The target was a flavodoxin family protein from Bacillota: MSALSPLISILSCLYPLYTDVYDGFVFGTPVHWAGAAGAITSFLDRAFYADLNGGGRRFYLKPVAAIMSARRAGTTATWDQLNKYFGLMQMPIITSRYWNMMHGTTPQEVMQDREGLATLRTLGHNMAYYLKCKEVGSKLVPLPPEEPWEMTNFIR

The starting design was a 67-residue minibinder: DRIERHVAVALDVIDRGLSRYPEIRSRVLAIYFDDRGEPYASRLKPQRGDVSDEDLERLAEVVRLLA

Predicted starting complex, target first:
């Protein structure tokens, strides 16, 4: 198997994620160790790296939000960790009237977290509003020009 | 009959917020991880671009392999 085959295979399997069909993204995870779970960070590490090195800008200027659930601690730490991925990919982060979190030990308890649920409903409304505005605006405003990449190098 | 998951509940709530704009709702892809680290792709299907339920299931399998 050549060195290119694993990358090509990964990209073809990620087709729904990379297609122009989607204009926005939501990533959700439970919090287990007061921070982002390994499953989502492992996925983002690989998926975003593959996009950057595959020559595409498939996430460029597409809005994104992370949502988290926890029994008690770690939702804001997880939110911070995930936002760094989105920032690197130039994805506008959609926010709400609070951090995108819910609390409960069980799904039934999460359904009783009225403040958390209202926050997530507001997030949904904000995402929709942003996407509608972008759809209209993209007909009037061209995408920014790309700047050539010059790597930081302080060897003199 | 569906197994309730914490994040799946949150995605259902976000979907209700998006439902005010049905022409945009299908343009949002959600991927979530359950308590066991198993990934699921969103039931928020696109209106264009012909992404099938099978494509979403294949995406979830690839996400699991990458995780």
């Amino acid at each position: 198997m050549s060195a290119l085959s694993p990358l090509i295979s990964i990209l073809s399997c990620l087709y729904p994620l990379y297609t122009d069909v989607y204009d926005g993204f939501v990533f959700g995870t439970p919090v287990h160790w007061a921070g982002a779970a390994g499953a989502i960070t492992s996925f983002l590490d690989r998926a975003f790296y593959a996009d950057l090195n595959g020559g595409g800008r498939r996430f460029y200027l597409k809005p994104v939000a992370a949502i988290m659930s926890a029994r008690r601690a770690g939702t804001t730490a997880t939110w911070d960790q995930l936002n760094k991925y989105f920032g690197l990919m130039q994805m506008p982060i959609i926010t709400s009237r609070y951090w995108n979190m819910m609390h409960g030990t069980t799904p039934q308890e999460v359904m009783q977290d009225r403040e958390g649920l209202a926050t997530l409903r507001t997030l949904g409304h904000n995402m929709a509003y942003y996407l509608k505005c972008k759809e209209v605006g993209s007909k009037l405003v061209p995408l920014p020009p790309e700047e050539p990449w010059e790597m930081t190098n302080f060897i003199r | 009959d569906r197994i309730e998951r914490h994040v799946a509940v949150a995605l259902d709530v976000i979907d209700r917020g998006l439902s005010r704009y049905p022409e945009i709702r299908s343009r949002v892809l959600a991927i979530y991880f359950d308590d066991r680290g198993e990934p699921y792709a969103s039931r928020l299907k696109p209106q264009r671009g012909d992404v099938s339920d099978e494509d979403l299931e294949r995406l979830a399998e690839v996400v699991r392999l990458l995780a």

No binding was measured; every structure and effect described here came from computational prediction.

The binder's first helix ran along the target, from the Thr105–Pro107 region to the helix bearing Leu120 and Ala128. Binder residues 27–33 formed a strand that paired with target residues 23–28 through backbone hydrogen bonds. The binder's second helix reached target Leu14 and Arg46.

## Variant 1: positions 5 and 6

Arg5→Ser with His6→Pro was predicted to improve binding greatly, and the pair became the running best. Position 5 only grazed target Pro107 before and after. His6, at the start of the first helix, had hydrogen-bonded to the backbone of target Thr105 and Thr106. Proline gave up those bonds but still rested against target Thr106, Pro107 and Val110. Its rigid ring suits a helix start and may have steadied this one, although the substitutions were not tested separately.

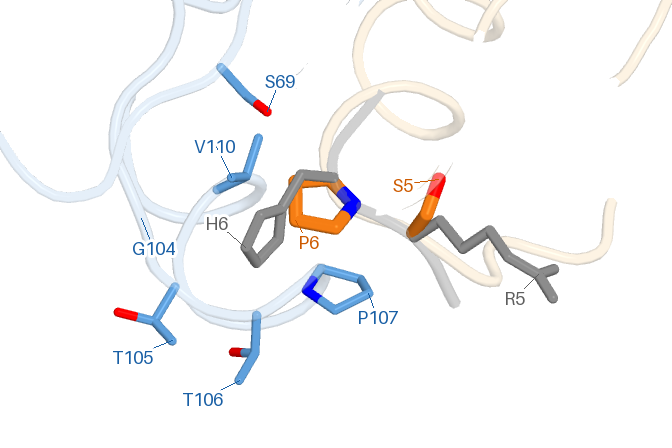
His6→Pro and Arg5→Ser near target Thr106, Pro107 and Val110, with old side chains gray, new ones orange and target residues blue. Dashes in these pictures mark polar contacts in a single prediction; the text goes by what most predictions agree on, which may be fewer bonds.

## Variant 2: position 20

For the Arg20→Leu variant, predicted binding deteriorated. Both side chains lay against target His125 at the end of the binder's first helix. This site may prefer a flexible, charged residue to a hydrophobic one.

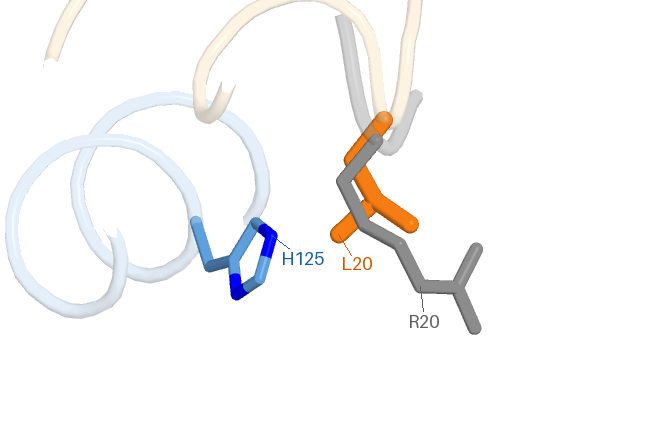
Arg20→Leu beside target His125.

## Variant 3: position 20

With the running best as the baseline, Arg20→Ile lowered predicted affinity. Isoleucine kept the contact with target His125 and added target Ala128. That extra nonpolar contact apparently did not make up for removing arginine.

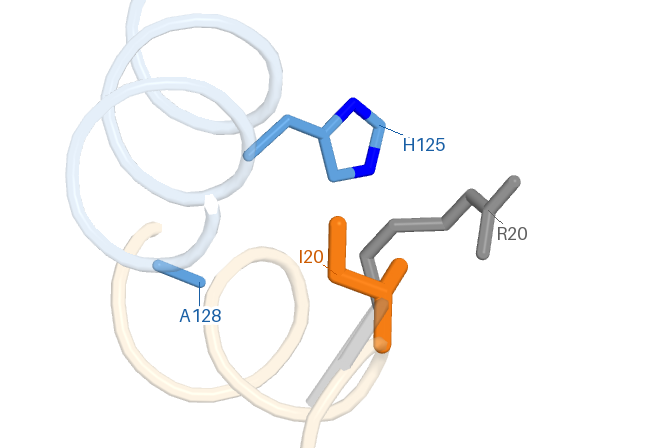
Arg20→Ile with target His125 and Ala128.

## Variant 4: position 44

The sequence containing Leu44→Lys was modelled as binding much more loosely. Leu44, in a binder loop, had leaned on target Val26. Lysine made no lasting contact, and the binder shifted position. A charged side chain was probably a poor cover for this hydrophobic spot.

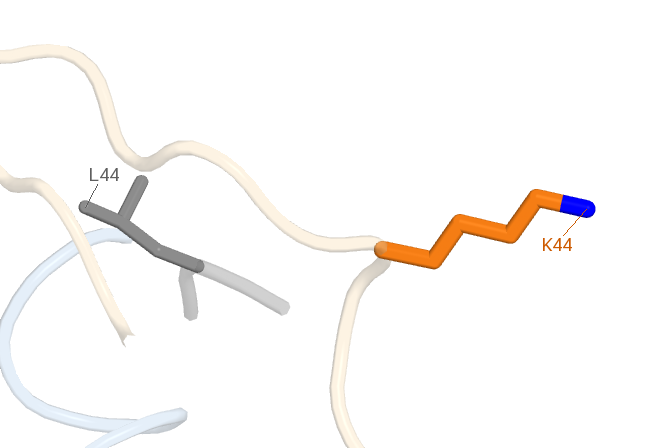
Leu44→Lys, with the old binder laid onto the new pose.

## Variant 5: positions 26 and 29

The call for Ser26→Leu with Leu29→Trp was that predicted binding fell sharply. In the loop before the binder's strand, Leu26 still touched target Asp23 and Leu131 but lost serine's hydrogen bonds to target Glu135. Trp29 kept the strand pairing and leucine's contacts with target Tyr22 and Phe25. The lost bonds, tryptophan's bulk or both could have been responsible.

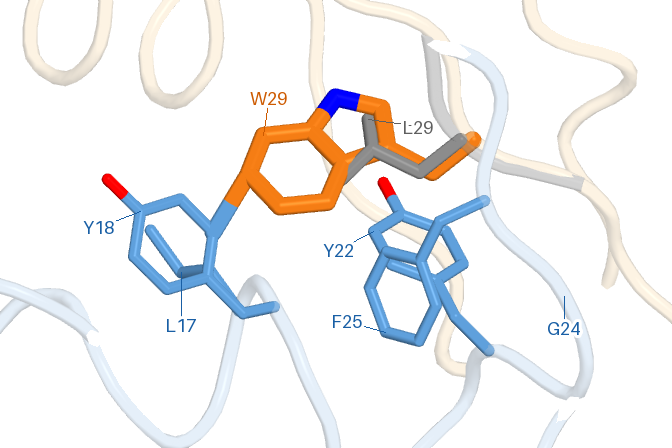
Leu29→Trp near target Leu17, Tyr22 and Phe25.

## Variant 6: position 59

Leu59→Arg was predicted to impair binding severely. Leu59, in the second helix, had no stable target contact in the running best, whereas arginine touched and hydrogen-bonded to target Tyr22. Those gains did not explain the decline. Leucine may have been helping to hold the binder's own fold together.

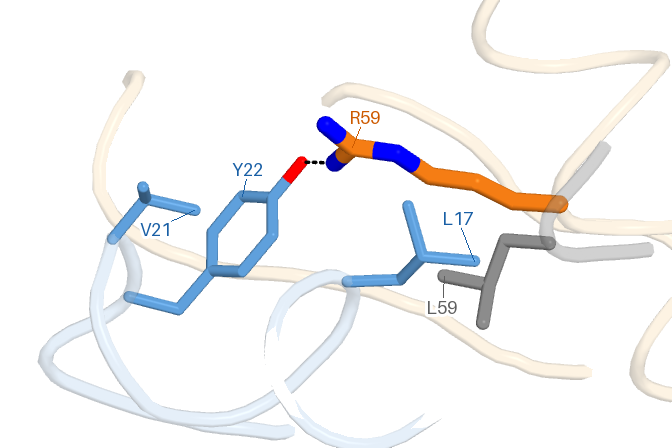
Leu59→Arg near target Leu17, Val21 and Tyr22.

## Variant 7: position 31

For the Ile31→Met variant, computed binding deteriorated markedly. Methionine preserved the backbone bonds to target Val26 and Gly28 and the contacts with target Phe27 and Phe43, and also reached target Cys13. Isoleucine's branched side chain favors strands, so the more flexible methionine may have supported the pairing less well.

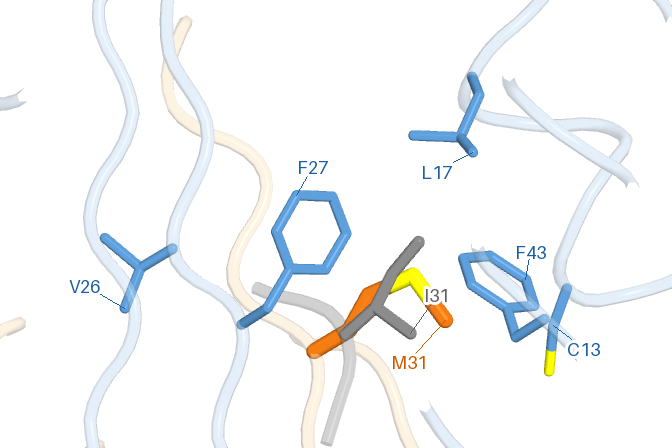
Ile31→Met with target Cys13, Phe27 and Phe43.

## Variant 8: positions 18 and 26

Against the running best, Leu18→Ile with Ser26→Thr kept predicted affinity about level, and neither was carried forward. In the first helix, Ile18 retained target Gly124 but no longer reached Met127 or Ala128. Thr26 stayed against target Asp23 and Leu131, while the hydrogen bonds from binder positions 25 and 26 to target Glu135 disappeared. This suggested that those bonds were dispensable, unless one substitution offset the other.

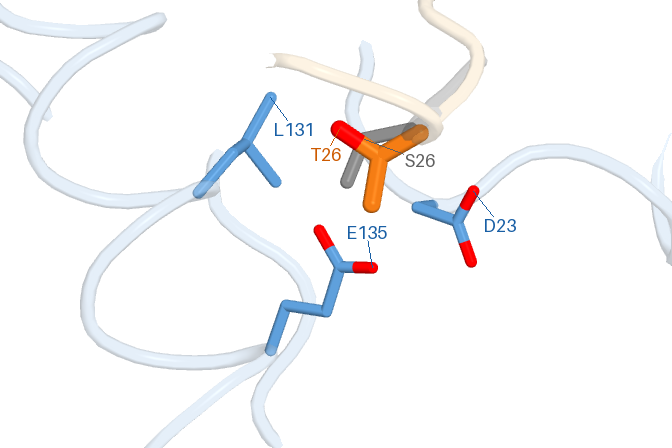
Ser26→Thr with target Asp23, Leu131 and Glu135.

## Variant 9: positions 25 and 30

The sequence containing Arg25→Glu and Ala30→Lys was predicted to bind more loosely. Position 25 lost its backbone bond to target Glu135, and Lys30, on the strand, lay against target Val26, which alanine had only brushed. An acid near the target's acidic residues, or a charge beside valine, could have been unfavorable.

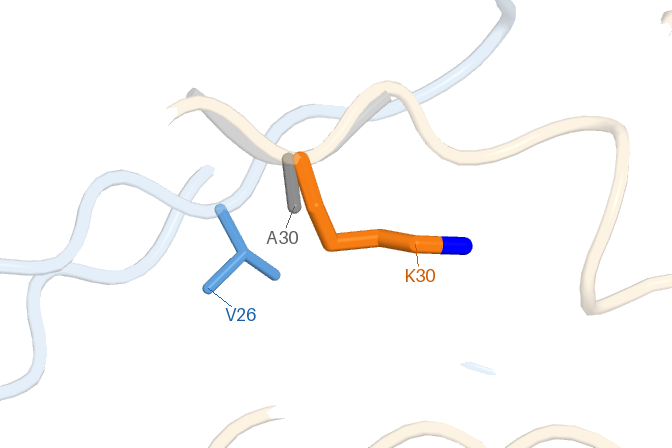
Ala30→Lys beside target Val26.

## Variant 10: position 29

For Leu29→Gln, the prediction was a steep drop in binding. Glutamine kept the backbone bonds to target Gly24 and Val26 and still met target Tyr22 and Phe25. With the same partners, the likely cost was a polar amide against an aromatic surface that leucine had suited.

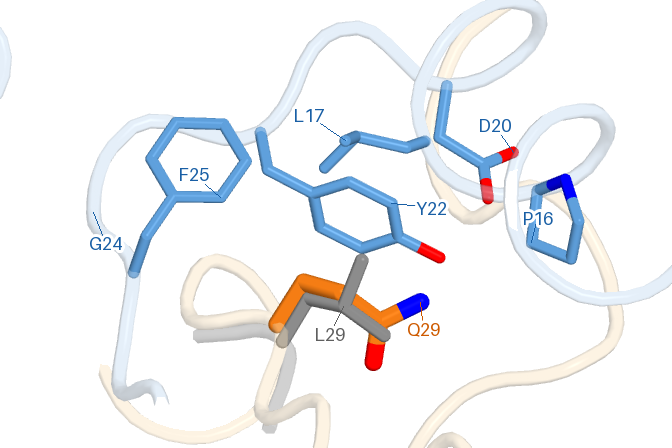
Leu29→Gln near target Tyr22, Gly24 and Phe25.

## Variant 11: positions 29 and 34

Leu29→Phe with Asp34→Trp greatly weakened modelled binding. Phe29 kept leucine's contacts and added target Leu17. At the end of the strand, Asp34 had skimmed target Pro30, and tryptophan found no steady partner. A ring may have fitted position 29 poorly, or an exposed tryptophan may have been costly; the pair could not distinguish these.

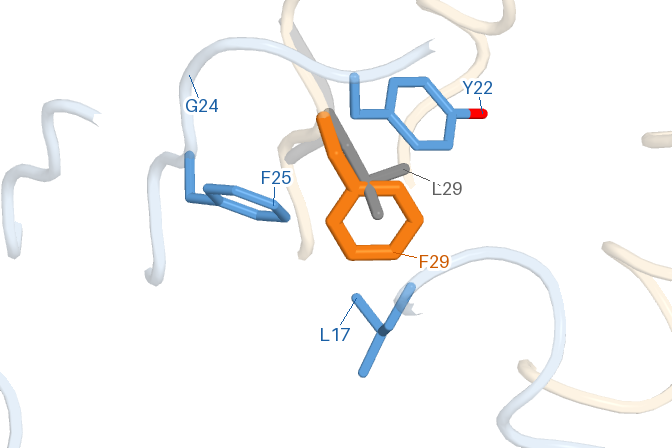
Leu29→Phe with target Leu17, Tyr22 and Phe25.

## Variant 12: positions 10 and 14

For the variant with Ala10→Ile and Ile14→Trp, expected binding deteriorated sharply. Both positions faced the target from the first helix. Ile10 added target Ile67, Met68 and Ser69 to alanine's partners, Met102 and Leu120. Trp14 kept target Ile67 and traded Leu120 for Val26, Leu123 and Gly124. Meanwhile, binder Leu11 lost target Val26 and Ile67, and binder Val13 lost target Leu120. The added bulk probably crowded an already filled groove.

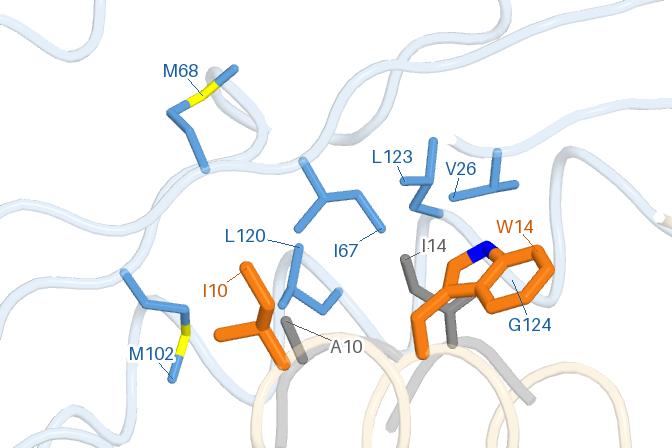
Ile14→Trp and Ala10→Ile among target Val26, Ile67, Met102 and Leu120.

## Variant 13: position 63

Relative to the running best, Val63→Thr greatly lowered computed affinity. Val63, in the second helix, had rested on target Phe43, whereas threonine met target Leu7 instead. The two are similar in shape, so a hydroxyl in hydrophobic surroundings was a plausible cause.

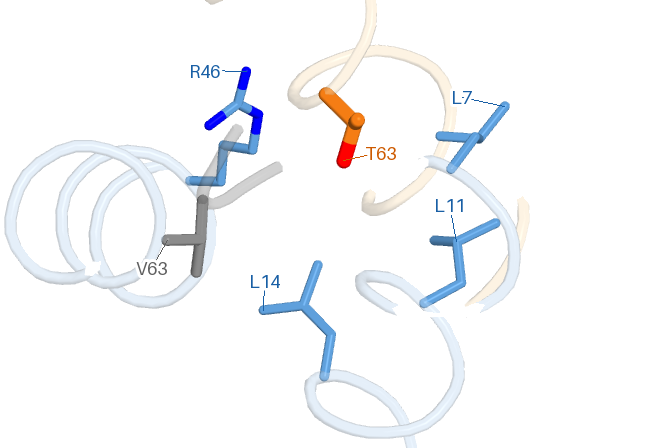
Val63→Thr near target Leu7, Leu11, Leu14 and Arg46, with the old binder laid onto the new pose.

## Variant 14: position 6

The sequence containing Pro6→Ala was predicted to bind far more loosely. Alanine touched only target Val110, losing Thr106 and Pro107. With Ser5 unchanged, this showed that proline mattered in the model, probably through its ring's fit and rigidity.

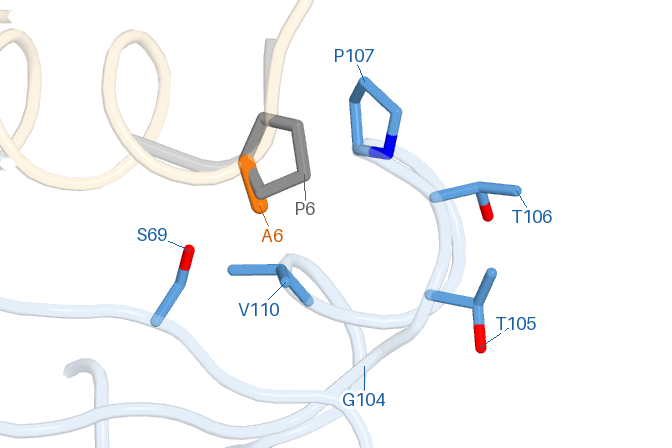
Pro6→Ala near target Thr106, Pro107 and Val110.

## Variant 15: positions 20 and 34

The call for Arg20→Tyr with Asp34→Glu was that modelled binding dropped steeply. Tyrosine remained against target His125, and Glu34 lost aspartate's marginal contact with target Pro30. These small contact changes did not account for the size of the fall. It fitted the earlier preference for arginine at position 20, though Glu34 may have contributed.

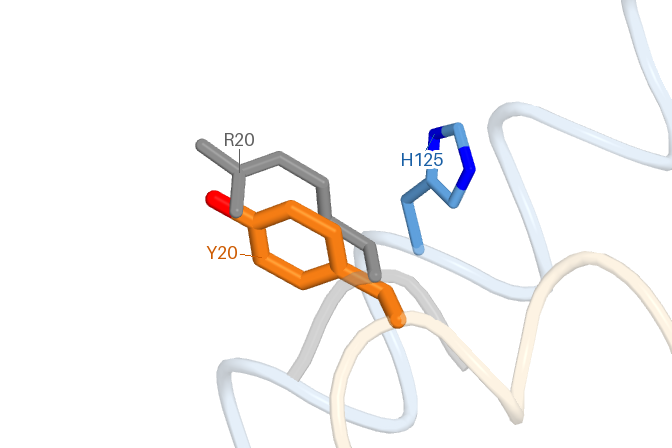
Arg20→Tyr beside target His125.

## Variant 16: position 58

Arg58→Glu was predicted to improve binding, and this variant became the running best. Neither side chain made a sustained target contact from this position in the second helix, so contacts offered no explanation. Reversing the charge may have benefited the binder's own fold or its longer-range electrostatics.

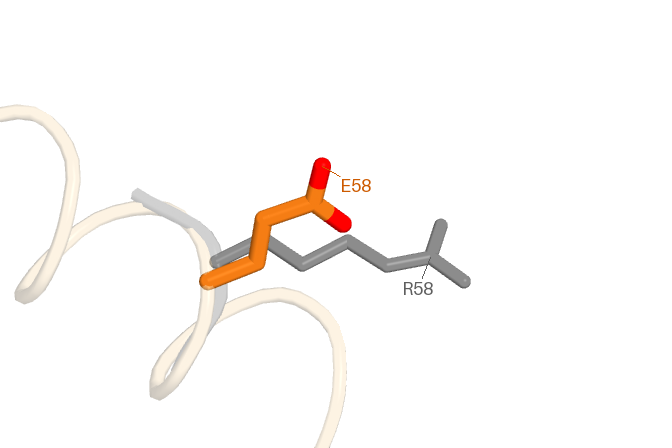
Arg58→Glu, with no target residue close enough to be drawn.

## The final design and what the target wants

The best design overall carried Arg5→Ser, His6→Pro and Arg58→Glu: DRIESPVAVALDVIDRGLSRYPEIRSRVLAIYFDDRGEPYASRLKPQRGDVSDEDLEELAEVVRLLA

Its interface was modelled with confidence, and it was predicted to bind far better than the starting design.

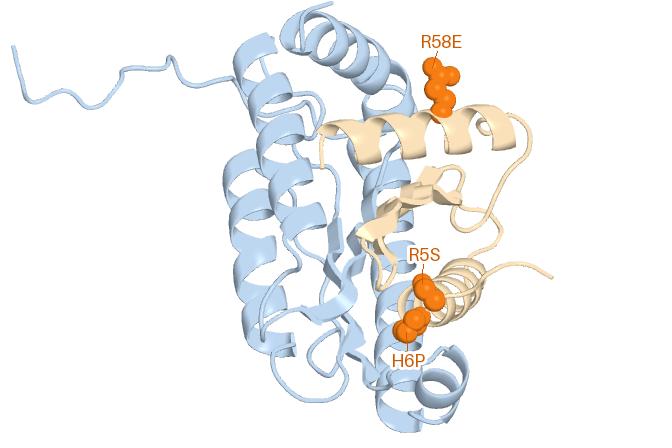
The final complex, with the target pale blue, the binder pale orange and side chains that differ from the start shown as orange spheres.

The predictions favored a first helix beginning with binder Pro6 against target Thr106, Pro107 and Val110. Along that helix, they favored keeping small Ala10 and aliphatic Ile14 over enlarging both in the groove around target Ile67, Met102 and Leu120. Beside target His125, binder Arg20 fared better than the hydrophobic replacements.

On the paired strand, they favored binder Leu29 against target Tyr22 and Phe25, and branched Ile31 against target Phe27 and Phe43. Binder Leu44 and Val63 were best left nonpolar, facing target Val26 and Phe43 respectively. In the second helix, leucine at 59 and glutamate at 58 were each preferred to arginine, while the loop's hydrogen bonds to target Glu135 appeared less important.

The predictions argued against polar or charged side chains at binder positions 29, 44, 59 and 63. Every variant that introduced a large aromatic residue also fared much worse, although each carried a second substitution. Close fit and matching chemistry were better guides than added contacts.